Minibinder mutations against an Archaeoglobaceae PIN domain protein

The starting design is a 70-residue helical minibinder that lays its second and third helices against a largely helical face of the target, a putative nucleic acid-binding protein from Archaeoglobaceae containing a PIN domain.

Target sequence: MSRVLIDSSLLIEYFKGNPKAVEIFENLKTSPVALLINPIVFSEVSYLFLRYSTKKSRFDFTPEVVKSSKIETLFVLLNSFGILDLTKEIVILAENIMVKYGLLPNDALILATCKFYGIKYLISLDGDFKEPCVKEGIELIESAEKLKLIE

Starting design: NENKERLRKLQKIVEKYFKNDEAYKMLMKEIKKYKKELKDDDDDDDDDDDDEIDESSVNILEFVVARLLQ

In silico complex, binder last:
């Protein structure tokens, strides 16, 4: 079974109703692949979900706002994925990725997770992954059409 | 109302196939929460953004159940 890492941009655009993200998720419903995230994706998606679902800025986030948010629905989704650990080796890989490609830290940690676990497929709508994925031998899936490339 | 039927269908699937699964508690809790919210939205109150969030939430729950049925 092929393993696929899901980037935060896909999940965020799905919540926004972006047709491109929606089409990808419709195909993933029945796709025979393992869907994976890491703690960086969890952290980014949870924060942005709070922003969009509550319509508040970070200055307005109280414990009561967080508790009354629909965040538990997000956790149902995220817990349906496999969650990969970050390791010291992933941090070292991410440092090298940042120096080599100029990726921001969270993107570098996401790509480093793919490299460390031998995951050949990344689903993302972030164009910053294009050249790094080509050069690191990781297939960037940015459309439902490209899901057909997964073996 | 369409979303009510989608949630009723999901509830039946979860009850039939996942009753003994750890996912059951989380899924059933969320399904029941949104069924209650849709009943409250039948009031003739102001429209608000909760309807769009409820649609997205139903989409999420359908996705999770579809993945679990694999």
């Amino acid at each position: 079974m092929s393993r696929v890492l899901i980037d935060s941009s896909l999940l965020i655009e799905y919540f926004k109703g972006n047709p491109k993200a929606v089409e990808i998720f419709e195909n993933l419903k029945t796709s025979p692949v393992a869907l994976l995230i890491n703690p960086i994706v969890f952290s980014e998606v949870s924060y942005l979900f709070l922003r969009y679902s509550t319509k508040k800025s970070r200055f307005d986030f109280t414990p009561e706002v967080v508790k009354s948010s629909k965040i538990e629905t997000l956790f149902v989704l995220l817990n349906s994925f496999g969650i990969l650990d970050l390791t010291k080796e992933i941090v070292i890989l991410a440092e090298n990725i940042m120096v080599k490609y100029g990726l921001l830290p969270n993107d570098a940690l996401i790509l480093a997770t793919c490299k460390f676990y031998g995951i050949k497929y990344l689903i993302s709508l972030d164009g910053d992954f294009k050249e790094p994925c080509v050069k690191e031998g990781i297939e960037l899936i940015e459309s439902a059409e490209k899901l057909k490339l997964i073996e | 109302n369409e979303n009510k039927e989608r949630l009723r269908k999901l509830q039946k699937i979860v009850e039939k196939y996942f009753k003994n699964d750890e996912a059951y508690k989380m899924l059933m809790k969320e399904i029941k929460k949104y069924k209650k919210e849709l009943k409250d939205d039948d009031d003739d109150d102001d429209d608000d953004d909760d309807d769009e969030i409820d649609e997205s939430s139903v989409n999420i729950l359908e996705f999770v159940v579809a993945r679990l049925l694999q």

On binder helix 3, Ile60, Phe63 and Val64 cover a hydrophobic patch around target Leu77, and Arg67 hydrogen bonds to the target's backbone. On helix 2, Glu30 and Tyr34 hydrogen bond to target Thr73, while Glu37 pairs with target Lys70. All structures and effects on binding described here come from computation, not experiment. Each step mutates the incumbent, the best design so far.

Step 1. With I53F and S57L, the predicted interface is better than the starting design's. Both mutations lie in helix 3, where Ile53 and Ser57 only graze the target. Phe53 now rests against target Phe49, Tyr52, Ser53 and Lys70, and Leu57 against Lys70 and Thr73. Binder Ser56 and Asn59 also gain contacts with target Phe15 and Tyr14, respectively. The larger nonpolar side chains probably fill unused space, though their contributions cannot be separated. This design becomes the incumbent.

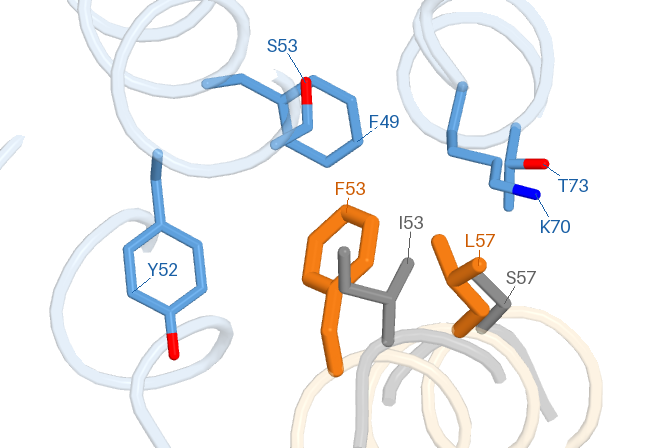
I53F and S57L, with old side chains in gray, new ones in orange, and target Phe49, Tyr52, Ser53, Lys70 and Thr73 in blue. Throughout, dashed lines are the polar contacts of just the one model drawn; only those that persist from model to model count as bonds in the text.

Step 2. The predicted outcome of D49V and L57E for target engagement is a loss. In helix 3, Val49 gives up the aspartate's faint contact with target Lys55. Glu57 still lies against target Lys70 and Thr73, but binder Ser56 lets go of target Phe15. A carboxylate may be poorly suited to the space leucine fills, although either mutation could be responsible.

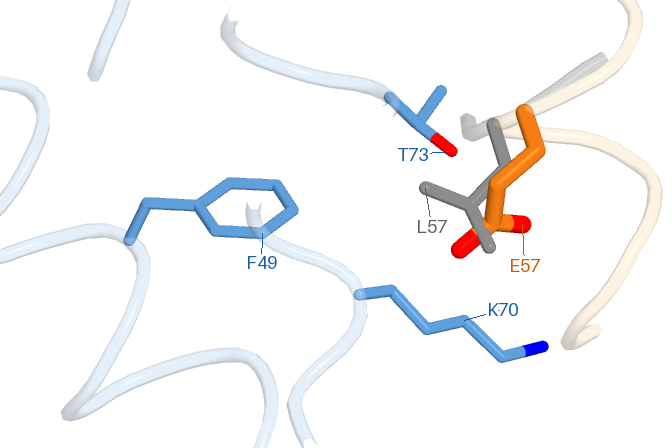
L57E beside target Phe49, Lys70 and Thr73.

Step 3. For E37P and I60W, the prediction is a large loss of affinity. The variant cannot be placed reliably on the target. In the incumbent, Glu37 forms a salt bridge with target Lys70, and Ile60 fits among target Phe15, Thr73 and Leu77. Proline removes the charge and may distort helix 2, while tryptophan may be too bulky for its site.

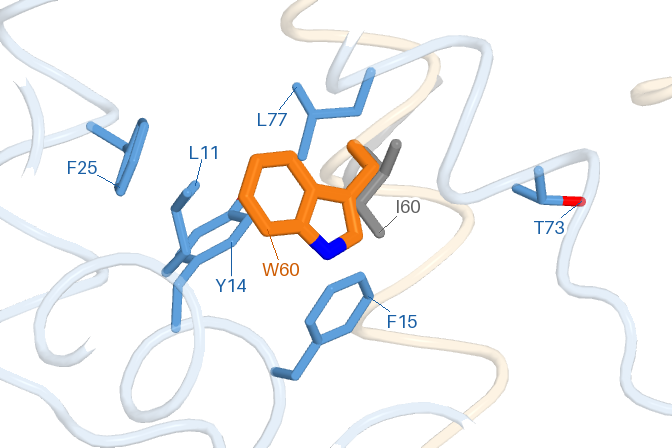
I60W among target Leu11, Tyr14, Phe15, Phe25, Thr73 and Leu77.

Step 4. With D47Q and V64M, the computed interface is far worse than the incumbent's. No dependable binding arrangement emerges. Loop residue Asp47 has no lasting target contact in the incumbent, whereas Val64 nestles against target Val76, Leu77 and Ser80. Crowding by the longer methionine is plausible, but the loop mutation may contribute.

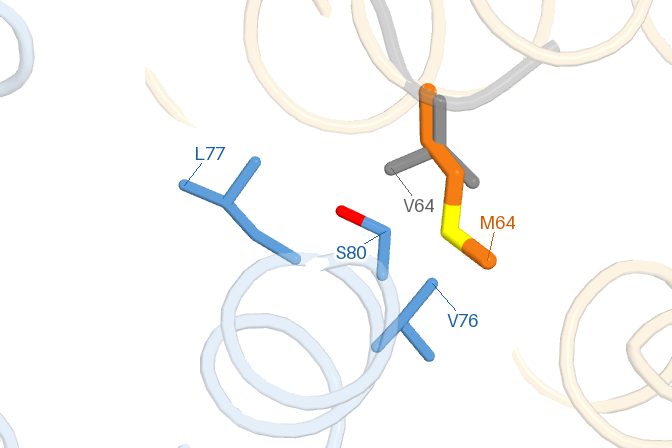
V64M facing target Val76, Leu77 and Ser80.

Step 5. The expected effect of D49W on target engagement is a loss. Asp49 brushes target Lys55, whereas the tryptophan leans on Lys70, and binder Leu57 gains contact with target Phe49. The added packing does not explain the result. Both this step and step 2 remove a negative charge near Lys55, which may matter.

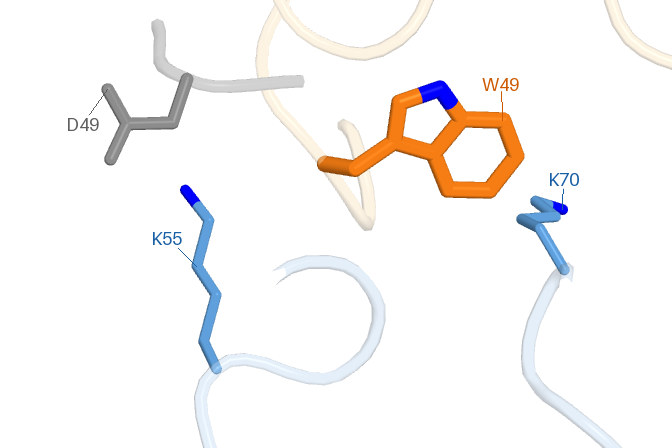
D49W near target Lys55 and Lys70, with the old binder laid onto the new pose.

Step 6. For D45E, the prediction is essentially no change in affinity. Neither side chain at this loop position holds a contact with the target, and the charge is preserved, so the extra methylene probably has little to affect. The incumbent keeps Asp45.

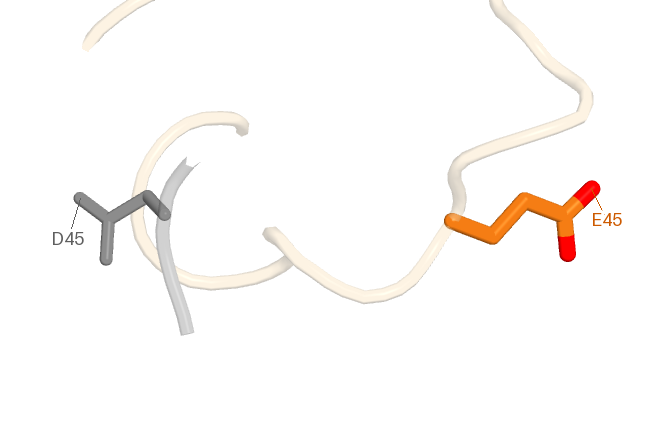
D45E, with the old binder laid onto the new pose and no target residue close enough to draw.

Step 7. With F63L, the modelled interface is worse than the incumbent's. Phe63 sits among target Phe25, Leu28, Lys29, Leu35 and Leu77. Leucine picks up target Tyr14 but no longer reaches Leu28 or Leu35, and binder Leu27 loses its packing against target Val76. Hydrophobicity alone seems insufficient here, as the broad aromatic ring probably fills the site better.

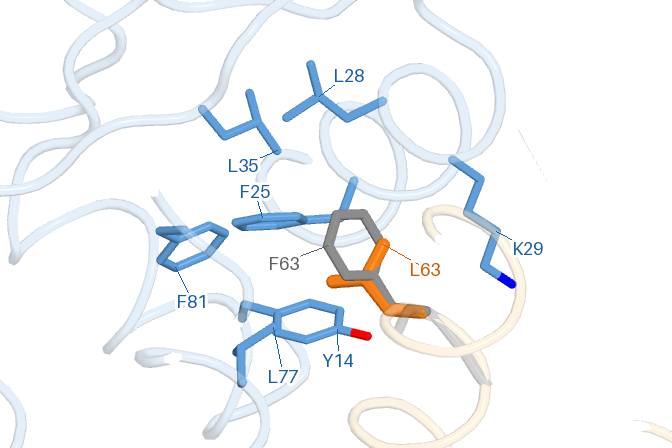
F63L surrounded by target Tyr14, Phe25, Leu28, Lys29, Leu35, Leu77 and Phe81.

Step 8. The predicted outcome of L57W and Q70Y for target engagement is a large loss. The modelled complex is too uncertain to show new contacts. In the incumbent, Leu57 lies against target Lys70 and Thr73, and the terminal Gln70 against target Thr30. Tryptophan may overfill the leucine's space, but the tyrosine cannot be ruled out as a cause.

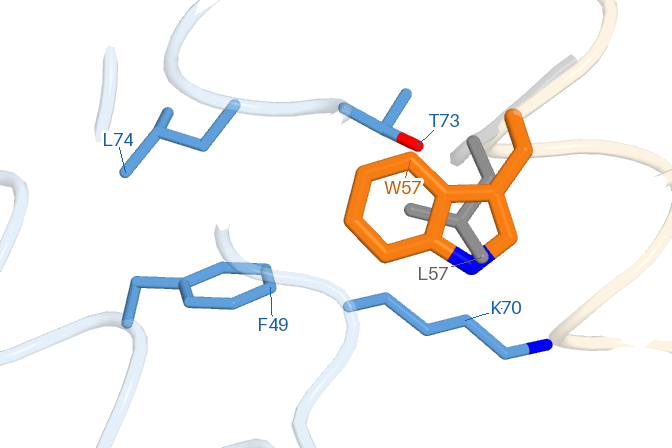
L57W beside target Phe49, Lys70, Thr73 and Leu74.

Step 9. For V64W, the prediction is a large loss of affinity. Tryptophan replaces the compact side chain facing target Val76, Leu77 and Ser80, and the binder no longer finds a convincing position. This single mutation supports what step 4 suggests: helix 3 probably runs too close to the target here to admit a large residue.

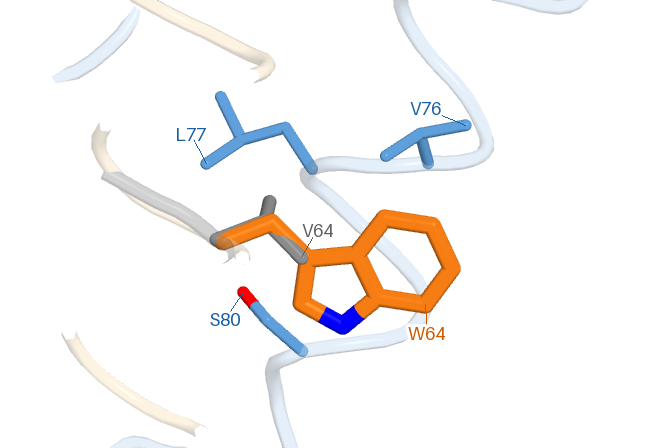
V64W facing target Val76, Leu77 and Ser80.

Step 10. With R67L, the computed interface is far worse than the incumbent's. Near the end of helix 3, Arg67 hydrogen bonds to the backbone of target Leu28, Ser31 and Val33 and lies along Lys29 and Leu35. Leucine's side chain cannot make such bonds, and the variant has no well-defined placement. Arginine probably anchors the binder by satisfying carbonyls exposed where a target helix gives way to a loop.

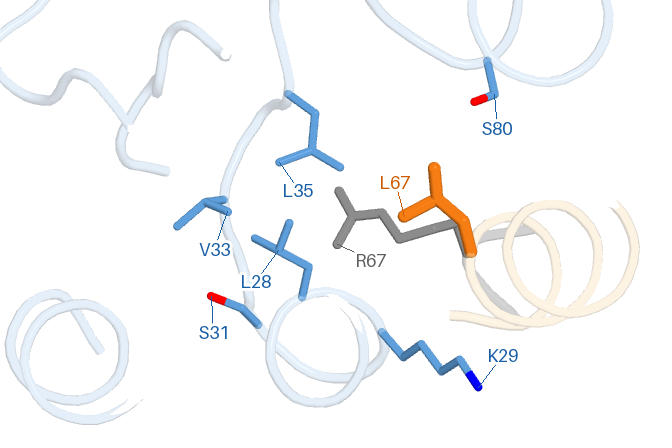
R67L with target Leu28, Lys29, Ser31, Val33, Leu35 and Ser80.

Step 11. The expected effect of L27V and L57Q on target engagement is a loss. In helix 2, the shorter Val27 scarcely reaches target Val76, which Leu27 packs against. Gln57 keeps the contacts with target Lys70 and Thr73, but binder Ser56 again loses target Phe15. The resemblance to step 2 suggests that polarity at position 57 is unhelpful even without charge, though neither step isolates it.

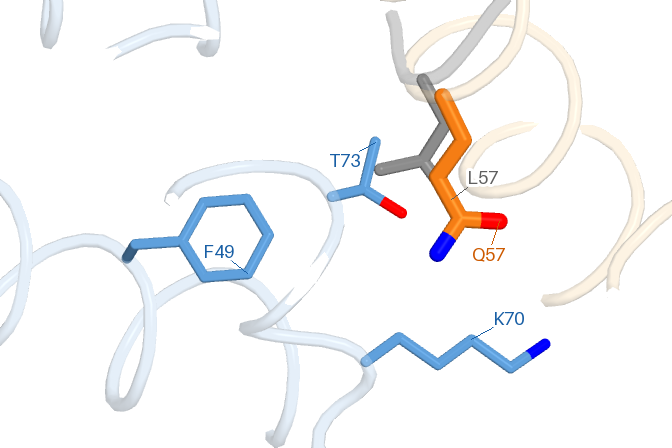
L57Q beside target Phe49, Lys70 and Thr73.

Step 12. For E30K and Y34Q, the prediction is a large loss of affinity. Both original helix 2 residues hydrogen bond to target Thr73 and pack around it, and without them no trustworthy complex emerges. Lysine might look attractive because Glu30 sits near the like-charged target Glu72. The glutamate's hydrogen bonds may outweigh that repulsion, although Y34Q could also be responsible.

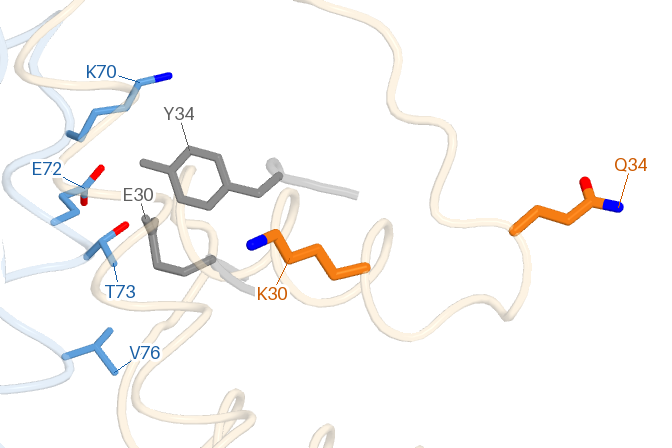
E30K and Y34Q near target Lys70, Glu72, Thr73 and Val76, with the variant laid onto the earlier design's pose.

Step 13. With L27I and E37D, the predicted interface is worse than the incumbent's. Asp37 preserves the salt bridge from helix 2 to target Lys70, and binder Leu57 gains target Phe49, but Ile27 only skims target Val76. As in step 11, a beta-branched residue seems to reach less well than leucine, though shortening the acid may also carry a cost.

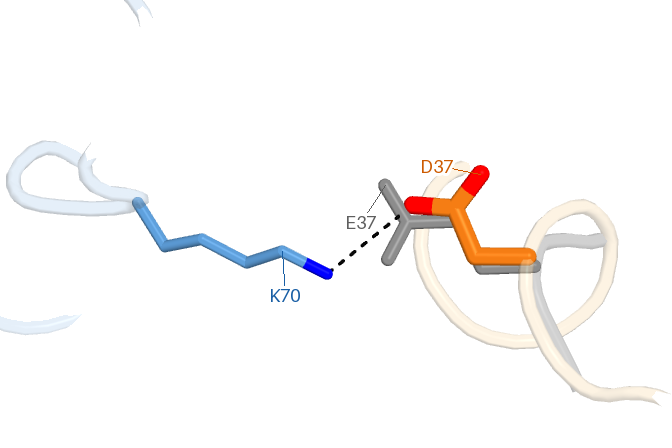
E37D next to target Lys70.

Step 14. The predicted outcome of Y34N for target engagement is an improvement. Asn34 keeps the hydrogen bond to target Thr73 while shedding the ring's packing against Lys70 and Thr73. Elsewhere, binder Asp47 gains a salt bridge with target Lys55 and Leu57 meets target Phe49, while Ile60 loses Thr73. A smaller polar residue may let the binder settle more favorably. Y34N joins the incumbent.

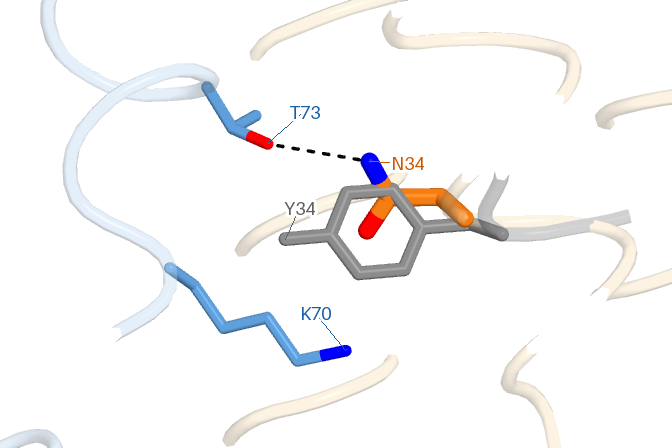
Y34N beside target Lys70 and Thr73.

Step 15. For A23R and A66V, the prediction is a gain of affinity. Loop position 23 makes no persistent target contact before or after, while Val66 in helix 3 touches target Lys29 as alanine does. Binder Glu62 now forms a salt bridge with that lysine, Gln70 hydrogen bonds to its backbone, and Leu61 meets target Val76. Valine may seat the lysine better, but an indirect effect of Arg23 is possible. Both mutations are carried forward.

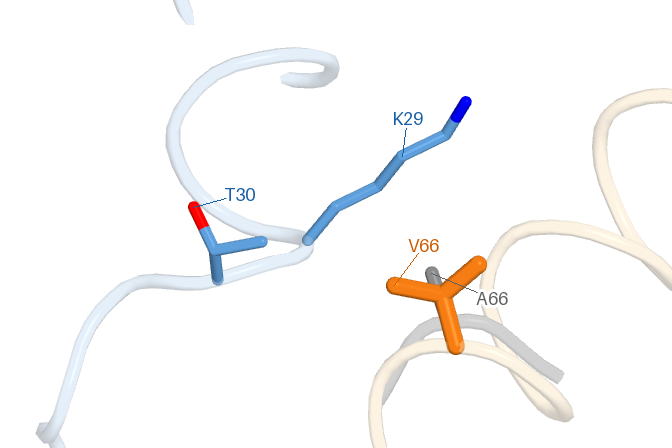
A66V beside target Lys29 and Thr30.

Step 16. With L7I and K33R, the modelled interface is far worse than the incumbent's. Position 7 in helix 1 has no stable target contact either way. In helix 2, Lys33 forms a salt bridge with target Glu72 that Arg33 fails to keep. The binder shifts, so that its Val14 and Tyr24 meet target Val76 in place of Leu27. The contacts do not reveal why such conservative mutations move it.

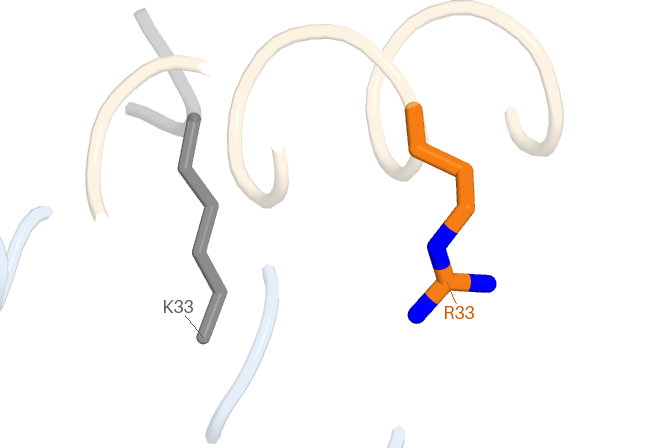
K33R, with the old binder laid onto the new pose and no target residue close enough to draw.

The best design comes from step 15 and carries A23R, Y34N, I53F, S57L and A66V. Its interface is modelled with confidence and is predicted to be far better than the starting one.

Final design: NENKERLRKLQKIVEKYFKNDERYKMLMKEIKKNKKELKDDDDDDDDDDDDEFDESLVNILEFVVVRLLQ

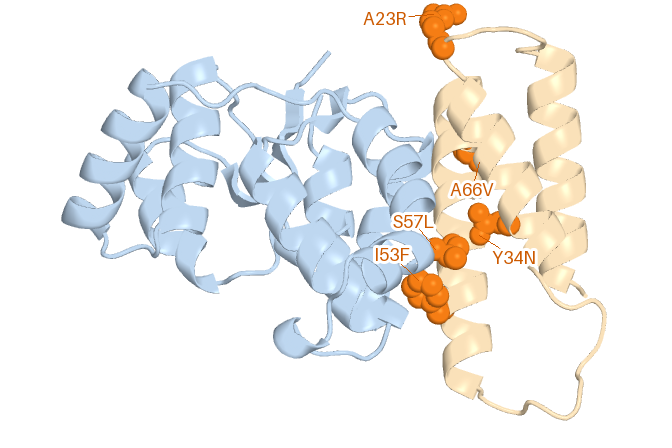
The final complex, with the target in pale blue, the binder in pale orange and side chains that differ from the start as orange spheres.

Against this target, the predictions favor a helix 3 with closely fitted hydrophobic side chains: aromatics at 53 and 63 for the patches around target Phe49 and Phe25, medium aliphatics at 57 and 60, and compact valine at 64. Arginine at 67 supplies hydrogen bonds to the target's backbone. On helix 2, they favor leucine at 27 against target Val76, with glutamate at 30 and the small, polar asparagine at 34 bonding to target Thr73. Binder Lys33, Asp47 and Glu62 complement target Glu72, Lys55 and Lys29, respectively. Val66 and Arg23 are supported only as a pair.

The predictions most directly disfavor bulk at 64, leucine at 63 or 67, and tryptophan at 49. Paired mutations argue more tentatively against polar residues at 57, tryptophan at 57 or 60, beta-branching at 27, charge reversal at 30, arginine at 33 and proline within helix 2.